The surface that the binder covers on its target, the DUF3303 domain-containing protein from Actinomycetes, is mostly β-strand, bordered by residues from helices. Much of it is greasy, with leucine, valine, methionine and phenylalanine within reach, but it also holds a group of acidic residues, an arginine, and strand backbone with which another strand can pair. The binder is a minibinder of 93 residues. Structures and changes in binding alike are computed here, not measured. Each round tries its substitutions together on the working design, the best so far, and they are carried forward only if the variant is predicted to bind better.

Target sequence: MPESIRAAVERWNPEAVYFTPIEGDRTCLMVFDMDDASQMPAVAEPFFSMGAKVSVQPVMNLEDLLKGLAALG

Starting binder: MKSRFFIEISSDDLSDDFDELWSQKLGPFPGDAEVAAALIDIALRGGLIADALATADGDFFLFFPSEEAKREFIRLISKSDDEELRRVARRVS

In silico complex, binder last:
């Protein structure tokens, strides 16, 4: 598992990586600023193949949140 | 179209080798915009936040530069004039 995470970071260069327990499960979060969401299956595939729980979804970071909140008012 | 995505990878096999990289996370909080705005405002005015993530499934997380910053943030929201923020503080403590 650690080698697969290091390889993904080297290959895909995520903008952020966090390690934290979520609901008691040891979890790695990787954040990507992507032009093309179709790349996400390739990022996830090694982890699926190892039997990890993998979730991919859209996210806003702090910059995105500040822009959205400023628009409110 | 530009978008941000994140991958959440959970496994019992995530080893102790990452213990030194363990993030100072708080959350999930409710993804309600008024709550998120208030939490971010408190954290920024106190100089206490390194980053935030809001996910499409409605979760909201804060990441702090240190355990001390996280503890101070919890202290501030637990004493807020806003009862909703005090309830959030109890939930995450």
């Amino acid at each position: 598992m650690p080698e697969s995470i290091r390889a993904a970071v080297e290959r895909w260069n995520p903008e952020a990586v966090y390690f934290t327990p979520i609901e008691g499960d040891r979890t790695c979060l990787m954040v990507f600023d992507m032009d093309d969401a179709s790349q996400m299956p390739a990022v996830a595939e090694p982890f699926f193949s190892m039997g990890a729980k993998v979730s991919v979804q859209p996210v806003m970071n702090l910059e995105d949140l500040l822009k959205g909140l400023a628009a409110l008012g | 179209m530009k978008s941000r995505f994140f991958i959440e990878i959970s496994s019992d096999d995530l080893s102790d080798d990452f213990d030194e990289l363990w993030s100072q996370k708080l959350g999930p909080f409710p993804g309600d915009a008024e709550v998120a705005a208030a939490l971010i405002d408190i954290a920024l005015r106190g100089g206490l936040i390194a980053d935030a993530l809001a996910t499409a499934d409605g979760d909201f997380f804060l990441f702090f530069p240190s355990e001390e910053a996280k503890r101070e943030f919890i202290r501030l929201i637990s004493k807020s004039d806003d009862e909703e923020l005090r309830r959030v503080a109890r939930r995450v403590s």

In the starting model, the binder's first strand pairs through its backbone with two stretches of the target in alternation, residues 26 to 34 and residues 53 to 59, so neighboring side chains meet different surroundings. The binder's second strand pairs with Met60 and Leu62 of the target, while a loop and the first helix reach the area around Phe19.

Consider Arg4→Lys + Leu14→Glu + Phe63→Tyr, which is predicted to worsen binding greatly, so the working design stays as it is. There, Arg4 on the first strand forms salt bridges with the target's Glu15, Asp33, Glu63 and Asp64. Leu14, in the loop that follows, packs against Met1, Arg26, Thr27 and Cys28, and Phe63 on the third strand rests on Tyr18 and Leu29. The variant has no reliably modelled pose, so its contacts cannot be compared. Lysine keeps the positive charge, so lost charge at position 4 is not the explanation; a charged glutamate in place of a greasy leucine may contribute.

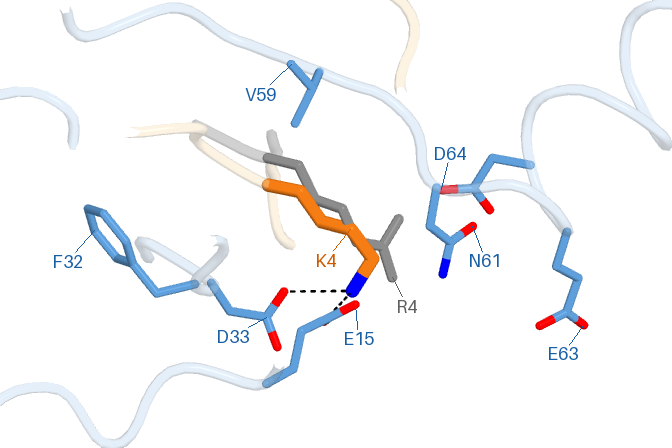
Arg4→Lys in close-up, with the old side chain in gray, the new one in orange and target residues including Glu15, Asp33, Glu63 and Asp64 in blue. Here and below, any dashes link polar atoms that lie close in one sampled model; a bond that most other predictions lack is treated as absent in the text.

As for Ile9→Met + Leu53→Phe, the binder is expected to end up binding worse, and neither substitution is kept. Ile9, on the first strand, pairs with Cys28 through its backbone and packs on the target's Phe47. Leu53, on the second strand, packs among Tyr18, Val31, Val59 and Asn61. The model offers no trustworthy placement of the variant. Both newcomers are still hydrophobic, so size or shape may matter more here than greasiness, though the pair cannot be separated.

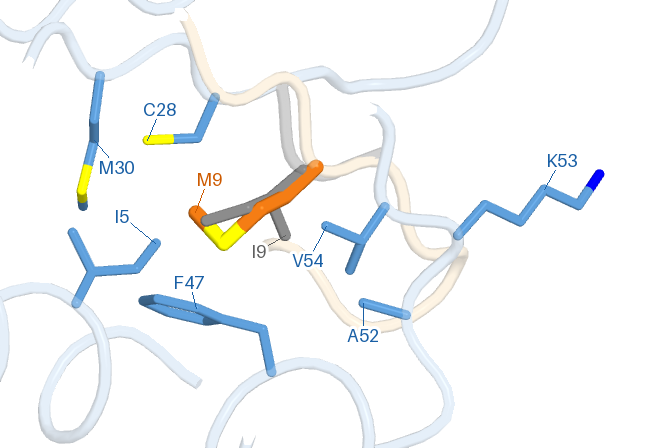
Ile9→Met in close-up, near the target's Cys28, Met30 and Phe47.

Phe5→Trp + Leu14→Tyr + Phe63→Tyr renders the binder less potent at binding the target, by prediction, and the working design is unchanged. Phe5 pairs with the target's Phe32 through its backbone, while its ring packs on Ala37, Met40 and Pro58. Leu14 and Phe63 have the greasy contacts already described. What replaces all these contacts is unclear, because the variant's pose is uncertain. Tryptophan is larger than phenylalanine, so crowding at position 5 is one possibility, but three changes arrive together.

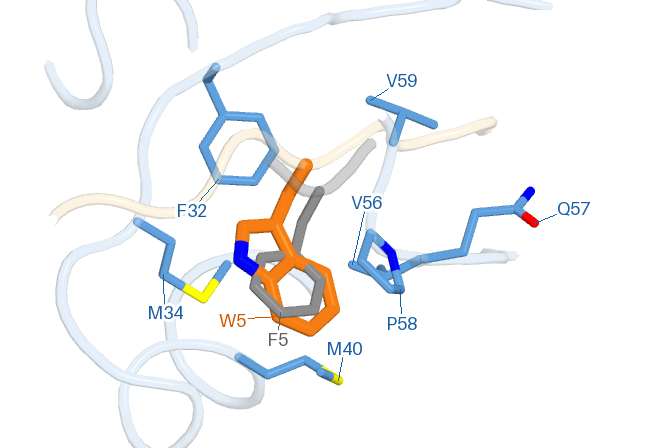
Phe5→Trp in close-up, near the target's Phe32, Met40 and Pro58.

Consider Phe5→Tyr + Glu8→Ile + Ile9→Val, which is predicted to leave binding about where it was; the working design is retained. Tyr5 keeps the pairing with Phe32 and the contact with Pro58, but exchanges Ala37 and Met40 for Met34 and Val56. Ile8, also on the first strand, keeps its pairing with Ser55 and its packing on Leu29, and trades Thr27 for the side of Ser55. Val9 holds both of isoleucine's contacts. Meanwhile Arg4 loses its salt bridge with Glu63. The small gains and losses may simply offset one another.

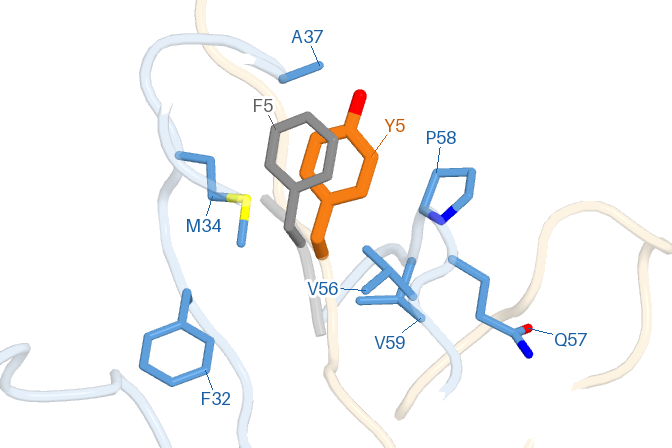
Phe5→Tyr in close-up, near the target's Phe32, Met34, Val56 and Pro58.

As for Phe5→Leu + Ala52→Val, the binder is predicted to end up binding about as well as before, so neither change is adopted. Leu5 still pairs with Phe32 but now packs on Met34 and Val56. On the second strand, Ala52 pairs with and touches Leu62; Val52 pairs with Met60 instead and packs on Met60, Asn61, Leu62 and Leu65. Valine's larger greasy side chain probably accounts for the wider contact, perhaps offset by Arg4, which loses Asn61 and its salt bridge with Glu63.

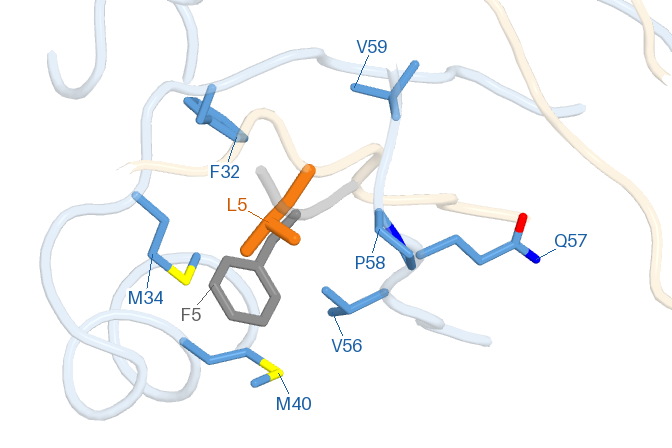
Phe5→Leu in close-up, near the target's Phe32, Met34, Val56 and Pro58.

Glu8→Asp + Ser23→Thr renders the binder neither more nor less potent at binding the target, according to the model, and the working design stands. Asp8 keeps its pairing with Ser55 and its packing on Leu29, but no longer reaches Thr27. Thr23, in the loop after the first helix, preserves everything Ser23 does: packing on Tyr18, backbone pairing with Phe19, and a side-chain hydrogen bond to the backbone of Phe19. Both swaps are conservative, one keeping the acid and the other the hydroxyl, which plausibly explains the small effect.

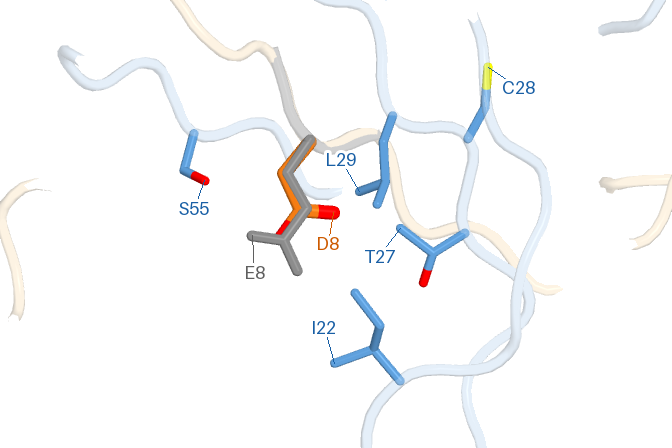
Glu8→Asp in close-up, near the target's Thr27, Leu29 and Ser55.

Consider Ser3→Tyr + Ile9→Val, which is predicted to leave binding alone; the working design does not change. Tyr3, near the start of the first strand, retains the backbone pairing with Met34, and its large side chain adds no contact. Val9 keeps Cys28 and Phe47 and also packs on Met1. Against that, Arg4 loses its salt bridge with Glu63 and Phe5 its contact with Pro58. Since position 3 meets the target only through its backbone here, its side chain may matter little in this pair.

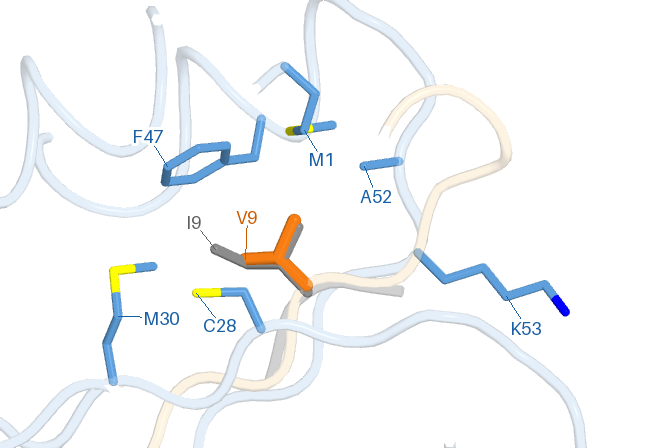
Ile9→Val in close-up, near the target's Met1, Cys28 and Phe47.

As for Phe6→Tyr + Ala54→Pro, the binder is expected to end up binding much worse, and both substitutions are dropped. Phe6, on the first strand, pairs with Gln57 and packs on Leu29, Val31, Gln57 and Val59. Ala54, on the second strand, pairs with Met60 and packs on Met60 and Leu65. No dependable pose emerges for the variant. Proline has no backbone N–H and fits poorly in a paired strand, so position 54 is a likely source of trouble, though not a proven one.

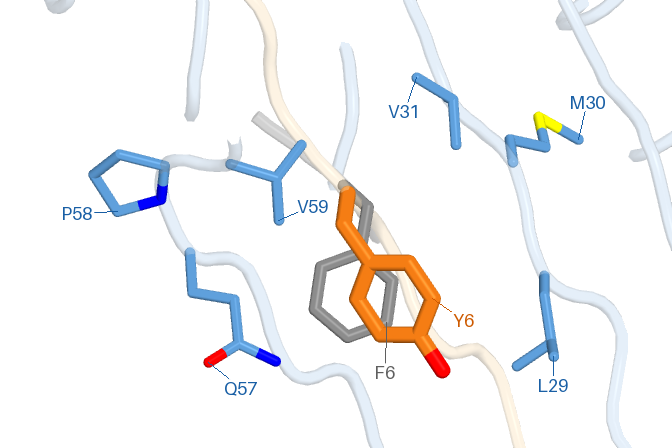
Phe6→Tyr in close-up, near the target's Leu29, Val31, Gln57 and Val59.

Leu21→Pro + Asp51→Asn + Ala52→Glu renders the binder much less potent at binding the target, by prediction, and the working design is kept. Leu21, on the first helix, packs on Phe19. Asp51, on the second strand, uses its side chain to hydrogen-bond Tyr18 and the backbone of Leu62, and its neighbor Ala52 pairs with Leu62. The variant's arrangement is too uncertain to read. Proline tends to disrupt helices, which may be part of the cause, but the three changes are not isolated.

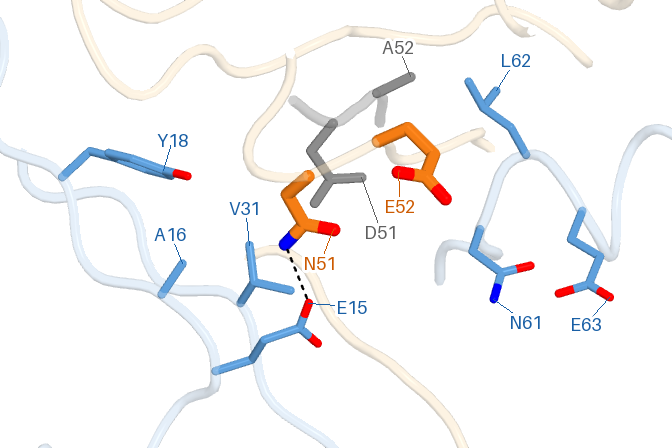
Asp51→Asn and Ala52→Glu in close-up, near the target's Tyr18 and Leu62.

Consider Phe6→Leu + Glu8→Gln + Ala54→Ile, which is predicted to improve binding; all three enter the working design. Leu6 keeps its pairing with Gln57 and its packing on Leu29, Gln57 and Val59, giving up only Val31. Gln8 retains every contact of Glu8. Ile54 keeps the pairing with Met60 and still packs on Met60 and Leu65. The listed contacts barely change, so they do not explain the gain. Isoleucine offers more greasy surface than alanine, which may help, but no single substitution can be credited.

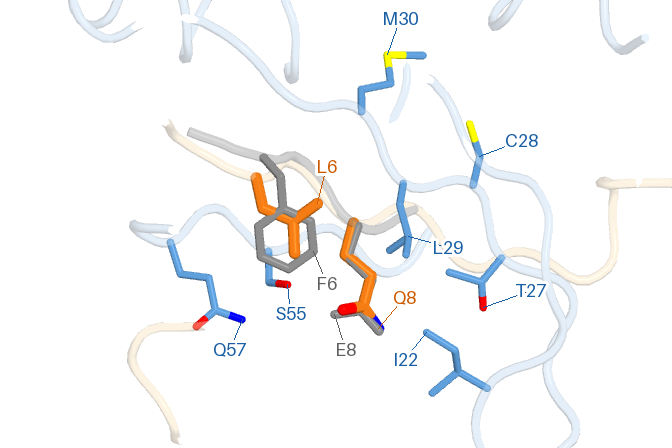
Phe6→Leu and Glu8→Gln in close-up, near the target's Thr27, Leu29, Ser55 and Gln57.

As for Ser3→Leu + Arg4→Gln + Phe18→Met, the binder is predicted to end up binding much worse, so the working design remains. Leu3 merely preserves the pairing with Met34. Gln4 still pairs with Val59 and gains hydrogen bonds to Glu15, Asp33 and Asn61, but the salt bridges with Glu15, Glu63 and Asp64 are gone. On the first helix, Met18 keeps Pro2 and Phe19 and loses Arg26. Losing arginine's positive charge among these acids is the likeliest cost, although the other two changes may share it.

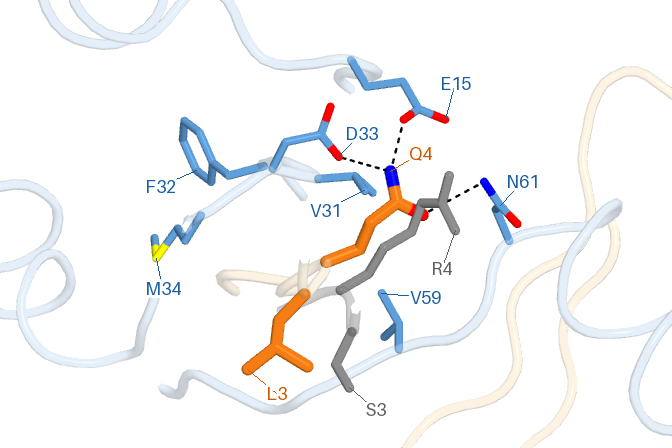
Ser3→Leu and Arg4→Gln in close-up, near the target's Glu15, Asp33, Met34 and Asn61.

Ile7→Leu + Asp13→Glu renders the binder neither more nor less potent at binding the target, as modelled, and neither is carried forward. Leu7, on the first strand, keeps its pairing with Met30 and its packing on Phe32 and Val43, while exchanging Val56 for Met30 and Phe47. Residue 13 lies in a loop at the fringe: aspartate only grazes Pro2, and glutamate only grazes Met1 and Met50. Leucine and isoleucine are alike in size and greasiness, which fits the flat result.

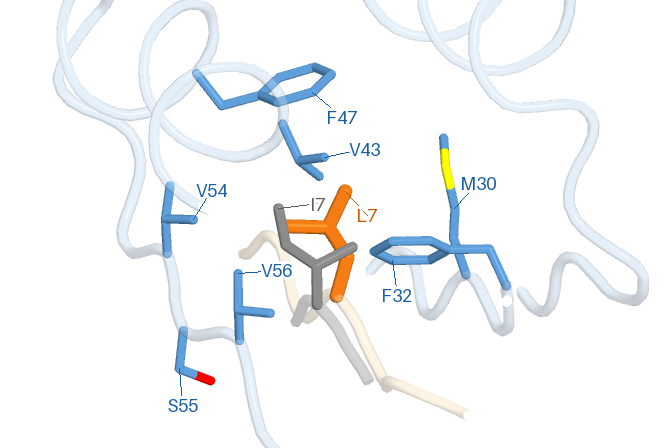
Ile7→Leu in close-up, near the target's Met30, Phe32, Val43, Phe47 and Val56.

Consider Lys25→Ser + Ala52→Val, which is predicted to improve binding; both join the working design. Lys25, in the loop after the first helix, packs on Thr20, whereas Ser25 hydrogen-bonds to it. Val52 pairs with and packs on Leu62, just as alanine does. Some contacts made by Phe5, Ala56 and Asp57 with Pro58 and Gln57 disappear, so the gain is not a matter of more contacts everywhere. A small polar side chain may suit Thr20 better, but the valine could equally be responsible.

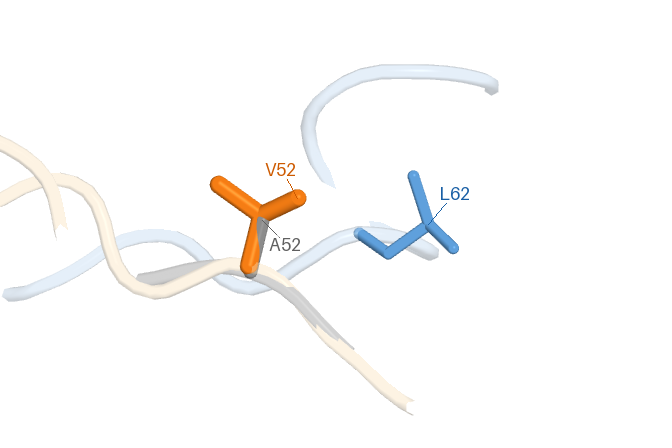
Ala52→Val in close-up, beside the target's Leu62.

As for Ser25→Arg + Leu53→Asn, the binder is expected to end up binding much worse, and the working design holds. Ser25 gives up its hydrogen bond with Thr20, and Leu53 its packing on Tyr18, Val31, Val59 and Asn61, with no credible pose to show what follows. Asparagine is polar where leucine has mostly greasy neighbors, a plausible reason for the drop, though the arginine may add to it.

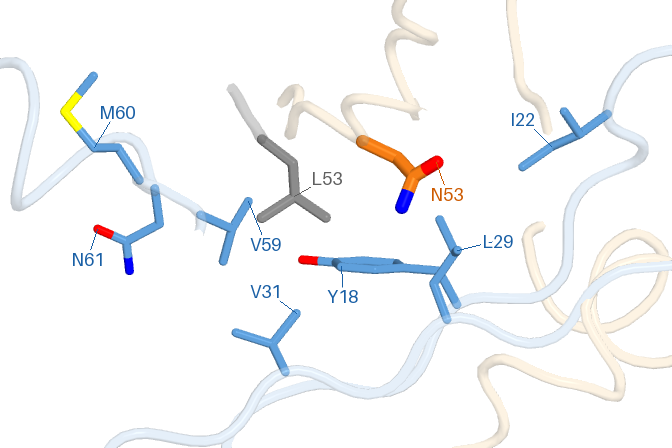
Leu53→Asn in close-up, the variant laid onto the earlier design's pose, near the target's Tyr18, Val31, Val59 and Asn61.

Arg4→Val + Ile40→Pro renders the binder much less potent at binding the target, by prediction, so neither is retained. Val4 keeps only its packing on Val59; the salt bridges with Glu15, Asp33, Glu63 and Asp64 vanish, as does the backbone pairing with Val59. Pro40, on the second helix, actually gains contacts with Leu62 and Leu66, where Ile40 scarcely meets Leu65. An uncharged side chain facing several acids is the likely problem, but proline in a helix may also do harm.

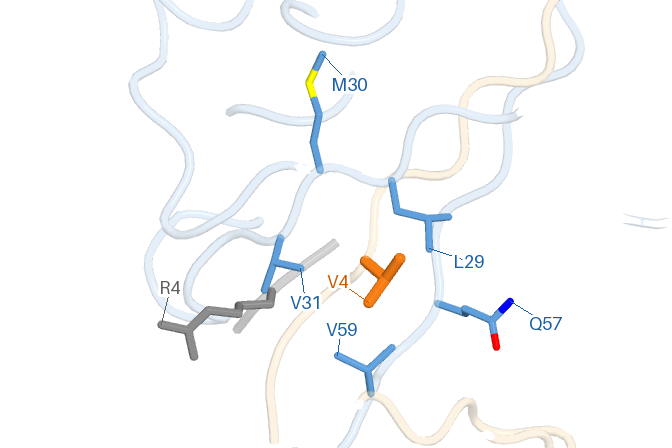
Arg4→Val in close-up, the old binder laid onto the new pose, near the target's Val31, Gln57 and Val59.

Consider Ser11→Thr + Phe63→Leu, which is predicted to worsen binding; the working design is left alone. At the substituted positions the contacts survive: Thr11, ending the first strand, still pairs with Arg26 and packs on Ala52, and Leu63 still packs on Tyr18. The differences lie elsewhere. Arg4 loses its salt bridge with Glu63, and Asp51 comes close to the target's Glu15. Those two like charges should repel, which may account for part of the loss.

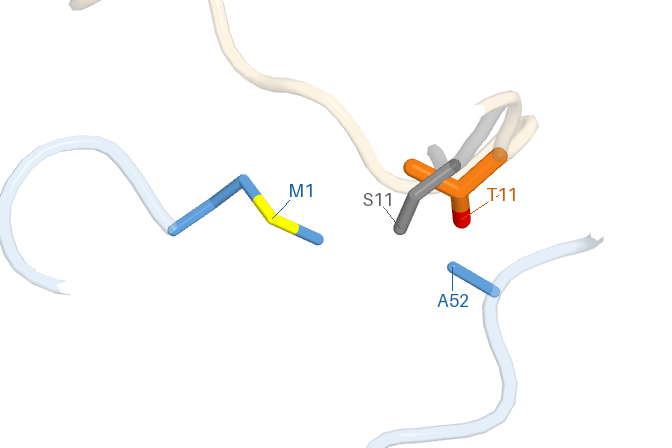
Ser11→Thr in close-up, near the target's Met1 and Ala52.

As for Leu21→Tyr + Leu44→Glu, the binder is predicted to end up binding about as well as before, and the working design is unaltered. Tyr21 keeps Phe19 and adds Met1. On the second helix, Glu44 only grazes Leu62, on which Leu44 packs, and Asp51 loses its hydrogen bond to the backbone of Leu62. Tyrosine's extra contact may offset what the charged glutamate gives up.

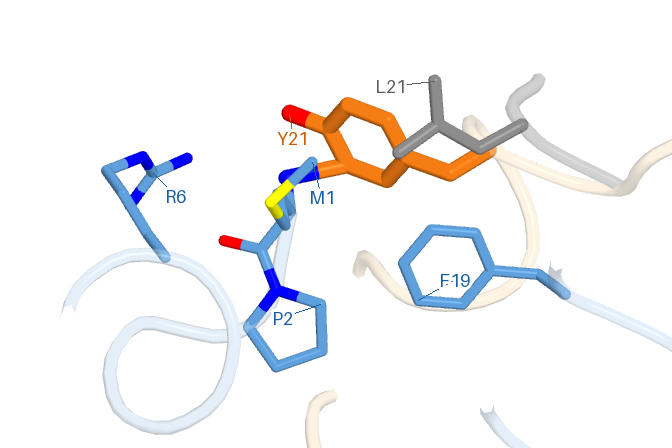
Leu21→Tyr in close-up, near the target's Met1 and Phe19.

Asp51→Leu + Leu53→Gln renders the binder much less potent at binding the target, according to the model, and both are discarded. Asp51 hydrogen-bonds the backbone of Leu62 through its side chain, and Leu53 packs on Tyr18, Val31, Val59 and Asn61. The variant's own contacts cannot be read with confidence. The pair puts a greasy side chain where a polar one bonds and a polar one where a greasy one packs, a likely reason for the loss.

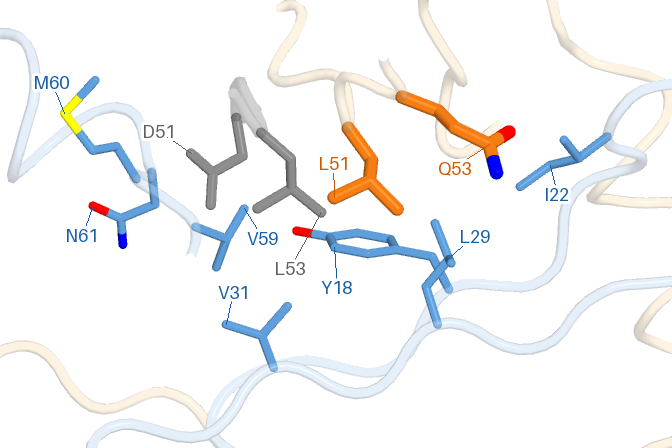
Asp51→Leu and Leu53→Gln in close-up, the variant laid onto the earlier design's pose, near the target's Tyr18, Val31, Val59 and Asn61.

Consider Ser3→Asn + Ile7→Leu, which is predicted to improve binding; both are carried into the working design. Asn3 keeps the pairing with Met34 and adds two hydrogen bonds, one from its backbone to Asp33 and one from its side chain to the backbone of Asp35. Leu7 keeps Met30 and Phe32 but exchanges Met40, Val43 and Val56 for Ala44 and Phe47. Asparagine's polar side chain plausibly helps, and Ile7→Leu had no clear effect beside Asp13→Glu, but the two are not separated here.

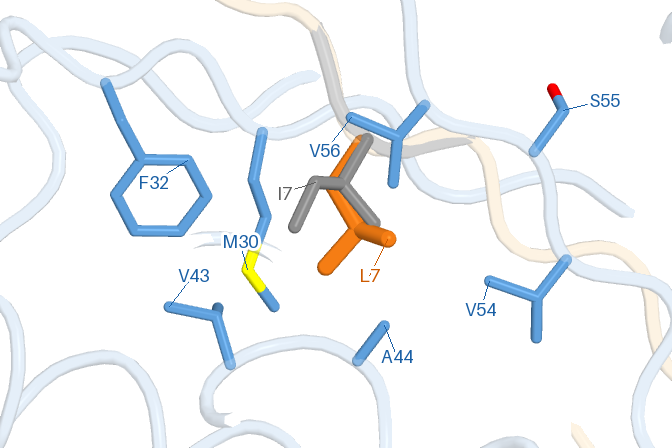
Ile7→Leu in close-up, near the target's Met30, Phe32, Val43, Ala44 and Val56.

This last working design is the best overall, predicted to bind far better than the starting binder. It carries Ser3→Asn, Phe6→Leu, Ile7→Leu, Glu8→Gln, Lys25→Ser, Ala52→Val and Ala54→Ile.

Final binder: MKNRFLLQISSDDLSDDFDELWSQSLGPFPGDAEVAAALIDIALRGGLIADVLITADGDFFLFFPSEEAKREFIRLISKSDDEELRRVARRVS

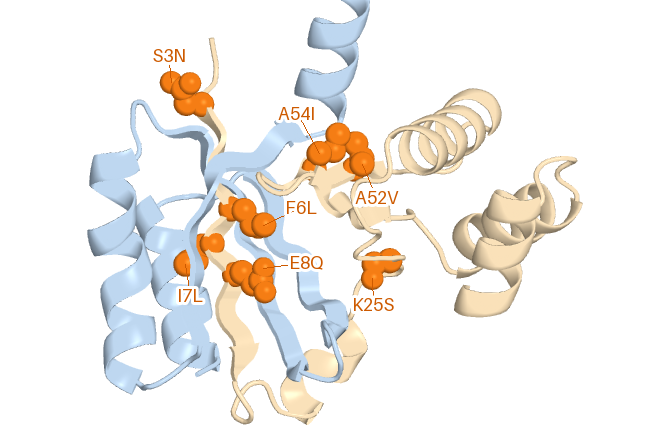
The whole final complex, with the target in pale blue, the binder in pale orange and the side chains that differ from the start as orange spheres.

What the predictions favor is a first strand that pairs with the target on both sides and carries arginine at position 4, facing Glu15, Glu63 and Asp64. Lysine, glutamine and valine there all belong to rounds with large losses, always in company, so a positive charge seems necessary without being clearly sufficient. Along the same strand, positions 5, 6, 7 and 9 call for hydrophobic side chains. Position 5 accepts tyrosine or leucine and position 9 accepts valine, while tryptophan at 5 and methionine at 9 appear only in losing rounds. Asparagine at 3 and glutamine at 8 each come with a gain, but neither is tested alone.

On the second strand, leucine at 53 looks hard to replace: phenylalanine, asparagine and glutamine all accompany losses. Aspartate at 51 is best kept for its hydrogen bonds, and valine at 52 and isoleucine at 54 suit the greasy surface near Leu62 and Met60. On the third strand, phenylalanine at 63 is the safer choice, since tyrosine and leucine both feature in weaker variants. Near Thr20, serine at 25 is favored over lysine or arginine, with less certainty. The things to avoid are proline within the paired strands or helices, polar side chains at position 53, and any change that takes the positive charge away from the target's acidic group.